Antibody Fv variants against a phage tail assembly protein from Alteromonadales

Target (residues written without a prefix): MTEIIKLTFPVTVDGHEYAELNMRRPKVRDRLMVDKADISESESEIRYFSHLCEVSPDIIEELDWSDFVKLREALQAFLVSRPSV

Starting Fv (heavy chain H:, light chain L:, each numbered sequentially): VH: EVQLQESGPSLVKPSQTLSLTCSVTGDYSPLLDPSWIRKFPGNKLEYMGYISFFGYKDYHPSLKSRISITRDTSKNQYYLQLNSVTTEDTATYYCASFFGTVWGAGTTVTVSS VL: DIVLTQSPATLSVTPGDSVSLSCRASQSIVEHLHWYQQKSHESPRLLIKYTDELLSGIPSRFSGSGSGTDFTLSINSVETEDFGMYFCQQLVSEPPTFGGGTKLEIK

Structure prediction before any mutation:
């Protein structure tokens, strides 16, 4: 399952414009990969979203704060809701 | 369902530290990202700050010098400390999900001699 | 900080009236305005996110509109359960900020 996040402020990195991101449902390994990195909390968040959206961390780093907040909202919705059988 | 509940003293003296606890219960996902919001007499709301799932903290600039938000993930508790309080810190204090979908009942704190 | 100015401060109406509550931002927030209701002795309740997206369970008599700096919450045919405080909030720039509120009261 993926969630589409439309960006209010599209990002251009390396000549590619991103007007939306697609976030997949988190797996335990996604958290473990970030936990092993021994990096700051904010860098951990960026790397985590980079993994879930399958984009370079540069894309996440260039997001407008309000669009980054949308990523947090989408992630919370995945983890609050239980998957159906 | 997820429930949030604030607890702490209802009366604090000026210059002391206000300490509040937000307890999370129910079918909780770890990414609730609780924030602290207060409502002053006169119905003005102020966003105070939050702590993310990864421990990132964001504080309102006007409070940054005297606020601390921390957590104990093993207890599903989130803590607010506000140092050097004055009577102007008298308010009802809420914890809520960052996106405002779940709110605690609020706890009223009076700062008075 | 982005300042949100709500008007009027108090709106006295009779049940059945239709009303509009204003929220004006000090700079463009595009469509990132959210509306809360707070009844007496209750916690705030999110009604509308992103200007016009009603949350599940919110009556269809509530609607939102606007963009940029000028936003409106409309209630068609106010019911007795609608009286209370209404707040707007922006989540475009840090820090998140709220408007000063509009009190909707019975005339």
């Amino acid at each position: 399952m993926t969630e589409i996040i439309k960006l209010t402020f599209p990002v251009t990195v390396d000549g590619h414009e991103y007007a939306e991101l697609n976030m997949r449902r988190p797996k335990v390994r996604d958290r473990l990969m970030v936990d092993k990195a021994d990096i700051s909390e904010s860098e951990s968040e960026i790397r985590y979203f980079s993994h879930l959206c399958e984009v370079s961390p540069d894309i996440i780093e260039e997001l407008d704060w309000s669009d980054f907040v949308k990523l947090r909202e989408a992630l919370q919705a995945f983890l609050v809701s239980r998957p159906s059988v | 369902e997820v429930q949030l509940q604030e607890s702490g003293p209802s009366l604090v003296k000026p210059s002391q530290t206000l300490s509040l606890t937000c307890s999370v219960t129910g079918d909780y996902s770890p990414l609730l990202d609780p924030s602290w919001i207060r409502k002053f007499p006169g119905n003005k709301l102020e966003y105070m700050g939050y702590i993310s799932f990864f421990g990132y903290k964001d504080y309102h600039p006007s409070l940054k010098s005297r606020i601390s938000i921390t957590r104990d993930t093993s207890k599903n508790q989130y803590y607010l400390q506000l140092n050097s309080v004055t009577t102007e810190d008298t308010a009802t204090y809420y914890c809520a999900s960052f996106f405002g979908t779940v709110w605690g009942a609020g706890t009223t704190v009076t700062v008075s001699s | 900080d982005i300042v949100l100015t709500q008007s009027p401060a108090t709106l006295s109406v009779t049940p059945g009236d239709s009303v509009s509550l204003s929220c004006r931002a000090s700079q463009s927030i595009v469509e990132h305005l959210h509306w809360y209701q707070q009844k007496s002795h209750e916690s705030p309740r999110l009604l509308i996110k992103y200007t016009d997206e009603l949350l599940s369970g919110i009556p269809s008599r509530f609607s939102g509109s606007g963009s940029g700096t000028d936003f409106t919450l409309s209630i068609n045919s106010v019911e007795t359960e609608d009286f209370g405080m209404y707040f707007c909030q922006q989540l475009v720039s840090e820090p998140p900020t709220f408007g000063g509120g509009t009190k909707l009261e019975i005339k």

All structures and binding outcomes here were predicted, and nothing was measured.

The first variant, H:S52D, changed a CDR-H2 serine that grazed E45. Predicted binding came out weaker than for the baseline, the best design so far, which here was the starting Fv. The complex could not be modelled reliably, but an aspartate beside E45 would plausibly be repelled.

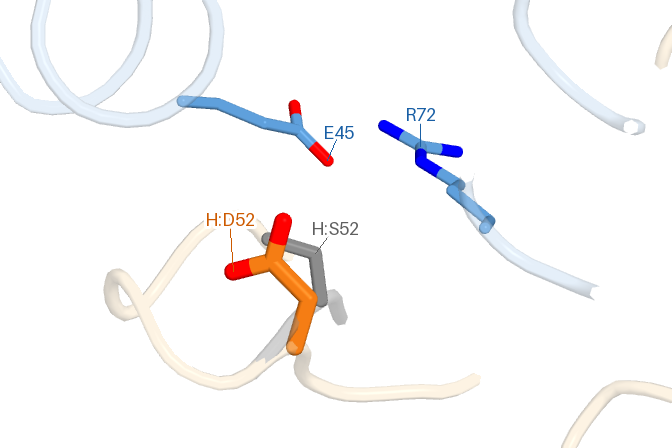
H:S52D near E45 and R72, with the old side chain in gray, the new one in orange and target residues in blue. These views use one predicted model apiece and draw its polar contacts as dashes; the text goes by what most predictions agree on, which may be fewer bonds.

H:G55R replaced a CDR-H2 glycine at the edge of E41. The mutation made the antibody bind worse in the prediction. Its placement was uncertain, so no salt bridge to E41 could be established. The loop may need the backbone freedom of glycine.

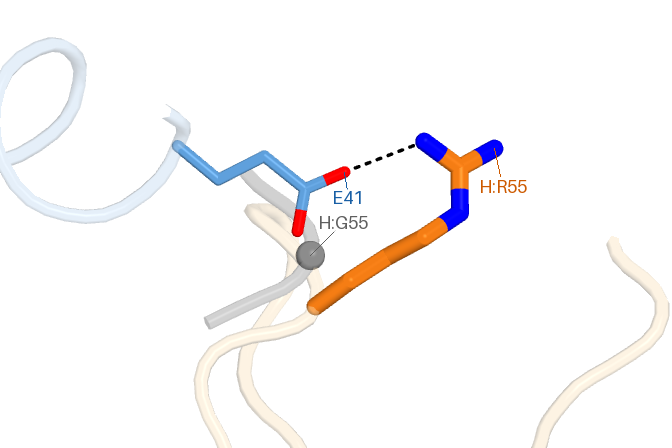
H:G55R beside E41.

The next variant combined L:H32T, L:V92F and L:S93G. The CDR-L1 histidine had hydrogen-bonded to T8, while in CDR-L3 the valine brushed D64, W65 and S66 and the serine brushed W65. With these introduced, predicted affinity fell. No dependable binding geometry emerged, and the loss could not be assigned to any one mutation.

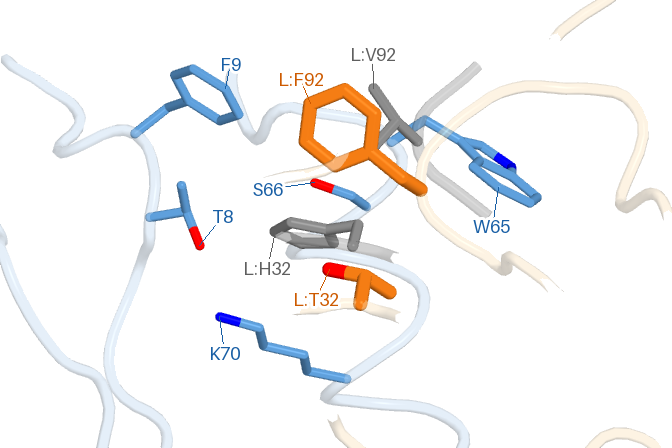
L:V92F and L:H32T with T8, F9, W65, S66 and K70.

H:S29R and H:F54Y changed a CDR-H1 serine resting on L79 and a CDR-H2 phenylalanine nestled among R31, V34, S44, E45 and Y48. Modelled binding came out weaker than for the baseline, and the arrangement of the complex was unclear. The phenylalanine's site may lack room for a hydroxyl, or arginine may be a poor neighbour for nonpolar L79.

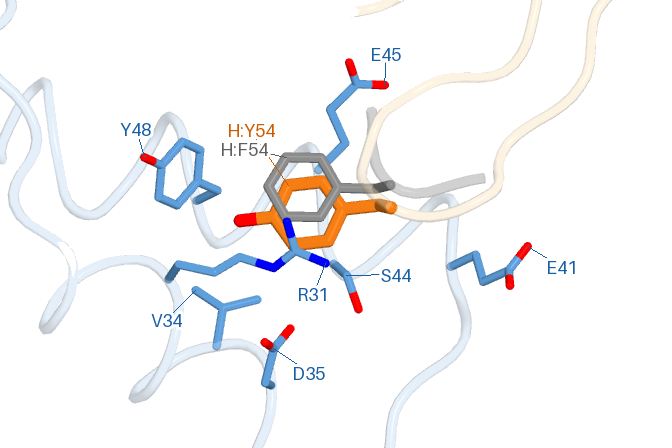
H:F54Y among R31, V34, S44, E45 and Y48.

H:F99L was paired with L:H32R. The CDR-H3 phenylalanine had lain along V69, R72, E73 and Q76, and the histidine had bonded to T8. The pair was predicted to make the antibody bind worse. The new contacts could not be trusted, though losing either flat ring could have loosened the fit.

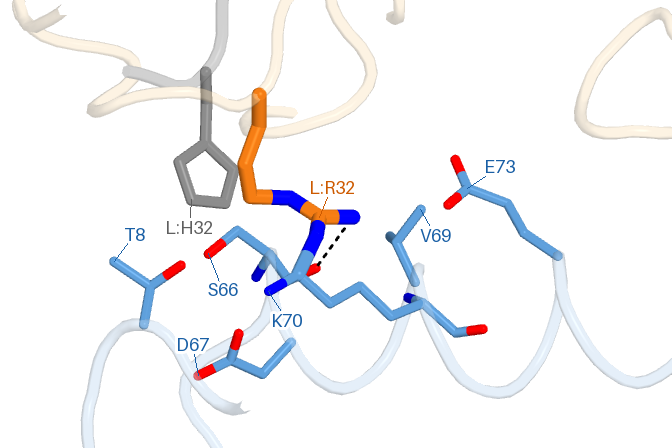
L:H32R near T8, S66, D67 and K70.

H:P30G replaced a CDR-H1 proline that had no lasting contact with the target. With it introduced, predicted affinity rose, and the variant became the baseline. The glycine made no steady contact either, but H:L32 now reached Q76, while H:L31 left L75 and L:P96 left W65. The effect was probably indirect, with a more flexible loop settling differently against the target's helix.

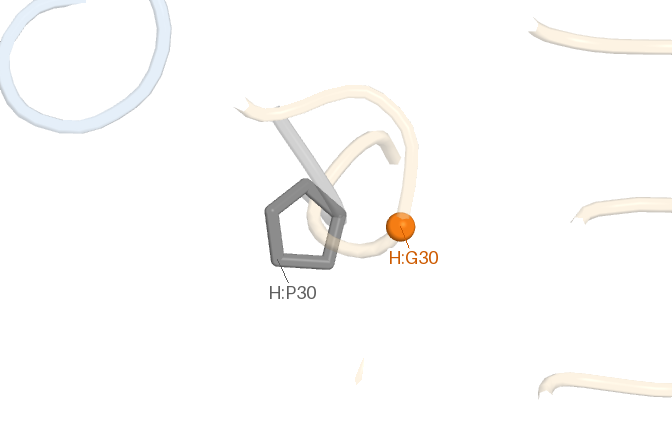
H:P30G, with no target residue close enough to be drawn.

H:F54A removed the ring surrounded by R31, V34, S44, E45 and Y48. Predicted binding came out far weaker than for the baseline, and the antibody no longer had a well-defined position. This single mutation suggested that the ring was an anchor, filling a space that a methyl group could not.

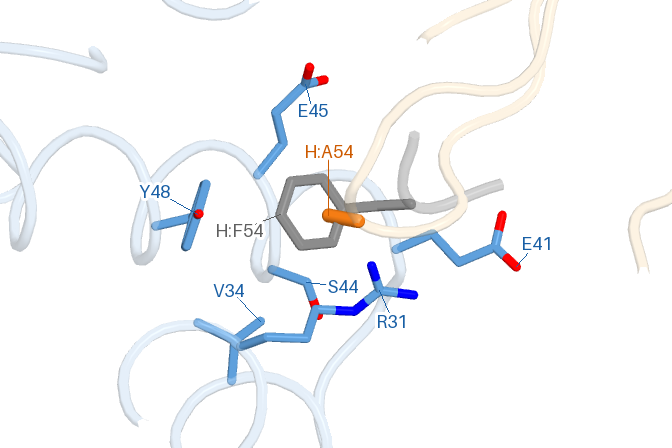
H:F54A among R31, V34, S44, E45 and Y48.

H:L31Y, H:Y56V and L:V92F altered residues that touched L79, S42 and S66, respectively. Together they made the antibody bind better in the prediction, and all three entered the baseline. H:Y31 stayed on L79, H:V56 met E41, L:F92 added F9 to its S66 contact, and L:P96 returned to W65. Aromatic packing against F9 was a plausible contributor, although L:V92F had also been part of an earlier losing variant and was never tested alone.

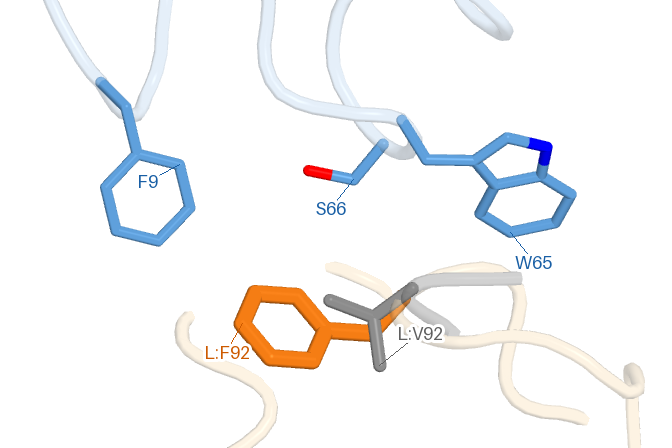
L:V92F with F9, W65 and S66.

H:T101L and L:V30Y changed a CDR-H3 threonine without a steady partner and a CDR-L1 valine touching T8. With both introduced, computed affinity rose, and this became the baseline. H:L101 reached Q76, and L:Y30 covered T8 and F9. Elsewhere, H:Y31 lay against Y48 and hydrogen-bonded to it, H:D33 bonded to Q76, and L:Y50 lost its bond to E73. The larger side chains probably buried more surface, though their shares of the gain were unknown.

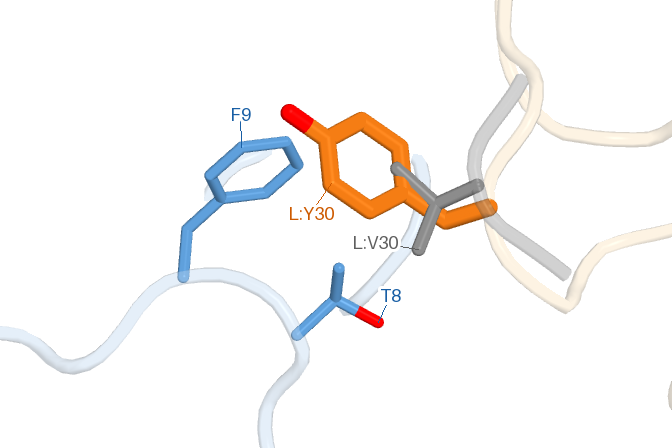
L:V30Y beside T8 and F9.

H:F53Q, L:Y30N and L:Y50R replaced three aromatics: the first against R31 and Y48, the second over T8 and F9, and the third, in CDR-L2, along K70. Predicted binding came out far weaker than for the baseline. H:Q53 hydrogen-bonded to R31 and L:R50 formed a salt bridge with E73, but L:N30 kept only T8, and H:L101 left Q76. The new polar bonds, which must compete with water, apparently could not repay the lost ring packing.

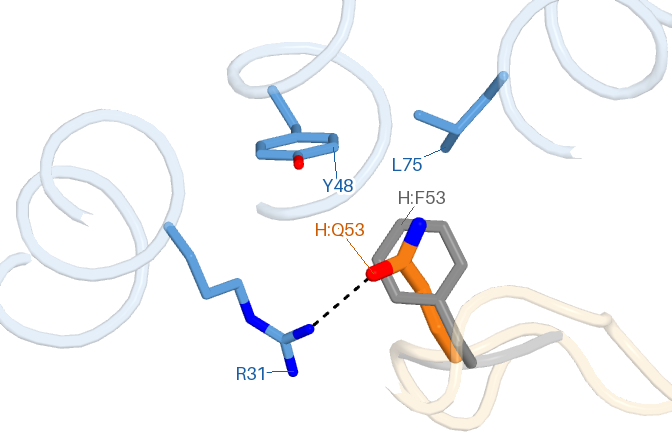
H:F53Q with R31, Y48 and L75.

H:F98L changed the CDR-H3 phenylalanine seated against W65 and V69. The mutation made the antibody bind worse in the model. The leucine left both residues, touching R72 and making a backbone hydrogen bond with Q76 instead. Hydrophobicity alone seemed insufficient, and this patch probably needed the reach and flat face of a ring.

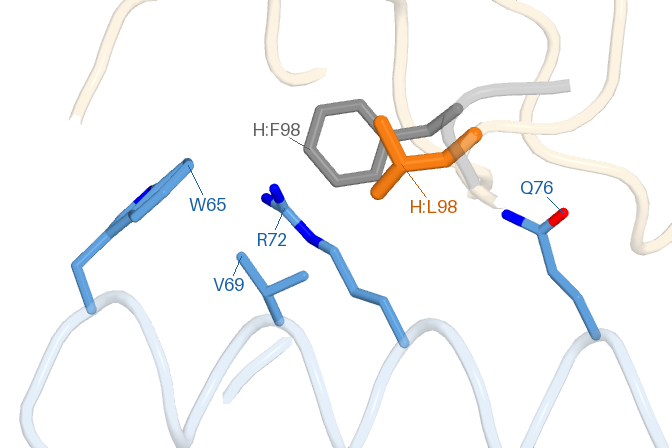
H:F98L with W65, V69, R72 and Q76.

L:H32S, L:L55V and L:L91T came together. The histidine had been hydrogen-bonding to T8 and S66 and leaning on K70, L:L55 in CDR-L2 had no regular partner, and L:L91 in CDR-L3 touched V69. With these introduced, predicted affinity fell. Neither L:S32 nor L:V55 engaged the target, L:T91 only skimmed V69, and H:Y31 lost Y48. A serine too short to replace the histidine was one likely cause.

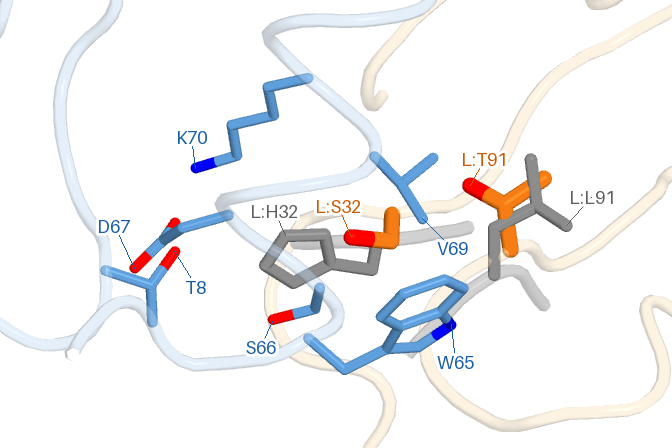
L:H32S and L:L91T near T8, S66, V69 and K70.

H:L101Y and L:L91S replaced the leucines touching Q76 and V69. Predicted binding came out about equal to the baseline, which was kept. H:Y101 hydrogen-bonded to E73 and reached A77 and V80, while L:S91 had only a slight hold on S66 and V69. Gains and losses may have cancelled. H:Y31 again lost Y48, and a hydrogen bond from H:S52 to E45 disappeared, as it had in the preceding three variants, so neither loss by itself seemed to decide an outcome.

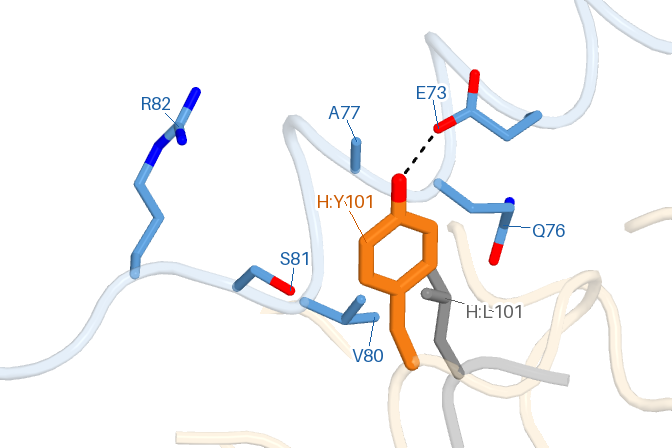
H:L101Y with E73, Q76, A77 and V80.

H:F99W enlarged the ring that now sat on V69 and E73. The mutation was predicted to make the antibody bind worse. Tryptophan kept only E73, and neighbouring H:F98 moved from W65 and V69 to Q76. H:R71 also came near the like-charged R31. The bulkier ring probably displaced CDR-H3 from its hydrophobic patch.

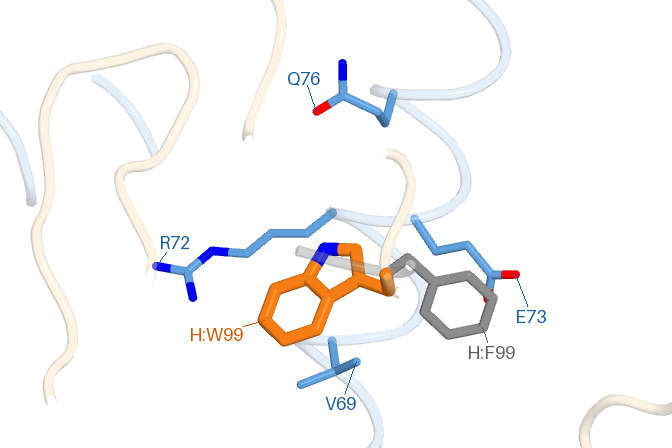
H:F99W with V69, R72, E73 and Q76.

H:D33W and H:F53K changed the CDR-H1 aspartate bonded to Q76 and the phenylalanine against R31 and Y48. With both introduced, modelled affinity fell. Yet H:W33 hydrogen-bonded to E41 and E45 and touched F49, R72, L75 and Q76, and H:K53 formed a salt bridge with D35. Those gains did not explain the result, but the loss of the H:F53 ring and of the bond from H:Y31 to Y48 may have outweighed them.

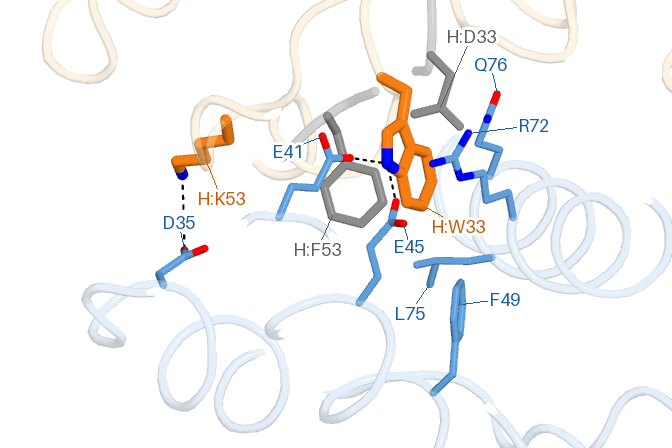
H:D33W and H:F53K with D35, E41, E45, F49, R72, L75 and Q76.

H:F98T, H:F99N and L:F92Y altered the CDR-H3 rings covering W65, V69 and E73 and the CDR-L3 ring on F9 and S66. Predicted binding came out weaker than for the baseline. H:T98 sat loosely by E73 and Q76, H:N99 touched the same pair, and L:Y92 kept only F9. Small polar residues left CDR-H3 without its grip on W65 and V69, which likely contributed.

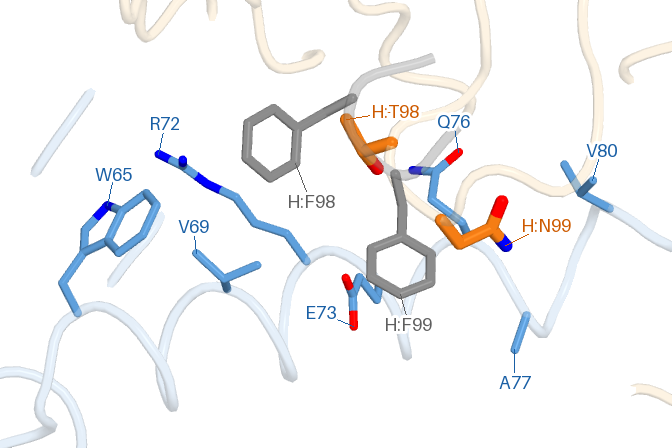
H:F99N and H:F98T near W65, V69, E73 and Q76.

H:D33S, H:F99L and L:H32R changed the aspartate bonded to Q76, the ring on V69 and E73, and the histidine bonded to T8 and S66. The combination made the antibody bind far worse in the prediction. H:S33 made a backbone hydrogen bond with Q76. L:R32 kept the histidine's bonds and added a salt bridge to D67, but lay close to positive K70. H:L99 lost V69, H:F98 lost W65 and H:L101 lost Q76. Weaker CDR-H3 packing and charge repulsion may both have counted.

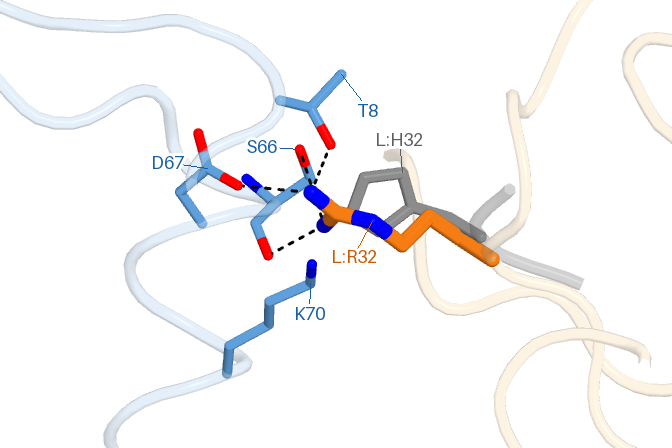
L:H32R with T8, S66, D67 and K70.

H:Y31D and L:F92I replaced the tyrosine that bonded to Y48 and covered L75 and L79, and the phenylalanine on F9 and S66. With these introduced, predicted affinity fell. L:I92 kept both partners, whereas H:D31 held only L79 and a backbone hydrogen bond with Q76. H:F98 also lost W65. A short, charged side chain probably suited the leucine-rich surface poorly.

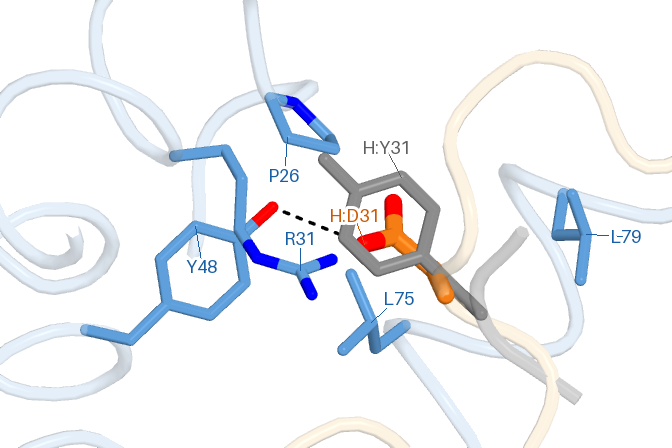
H:Y31D with R31, Y48, L75 and L79.

The best design overall carried H:P30G, H:L31Y, H:Y56V, H:T101L, L:V30Y and L:V92F. It was predicted to bind far better than the starting Fv, with a confidently modelled interface.

Final Fv: VH: EVQLQESGPSLVKPSQTLSLTCSVTGDYSGYLDPSWIRKFPGNKLEYMGYISFFGVKDYHPSLKSRISITRDTSKNQYYLQLNSVTTEDTATYYCASFFGLVWGAGTTVTVSS VL: DIVLTQSPATLSVTPGDSVSLSCRASQSIYEHLHWYQQKSHESPRLLIKYTDELLSGIPSRFSGSGSGTDFTLSINSVETEDFGMYFCQQLFSEPPTFGGGTKLEIK

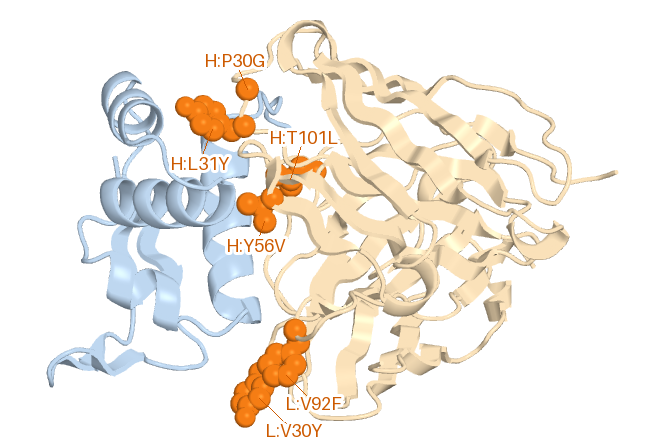
The final complex, with the target in pale blue, the antibody in pale orange and the side chains that differ from the start as orange spheres.

Overall, the predictions favored well-fitted aromatic side chains on this largely helical site. The clearest evidence, from single mutations, was for phenylalanine at H:54 among R31, V34 and Y48, at H:98 on W65 and V69, and at H:99 on V69 and E73. Combined mutations also supported H:F53 against R31 and Y48, H:Y31 across Y48, L75 and L79, and L:Y30 and L:F92 around F9. Glycine was preferred to proline at H:30, and H:101 appeared to accept leucine or tyrosine. The best model also kept polar links from L:H32 to T8 and S66, H:D33 to Q76, H:Y50 to R72, L:E31 to K70 and L:K49 to E73, though none was tested in isolation.

The predictions disfavored shrinking the anchoring rings, enlarging H:F99, putting aspartate at H:52 beside E45 and replacing H:G55 with arginine. Every variant that replaced L:H32 also fared worse, as did those that gained salt bridges or hydrogen bonds while giving up aromatic packing.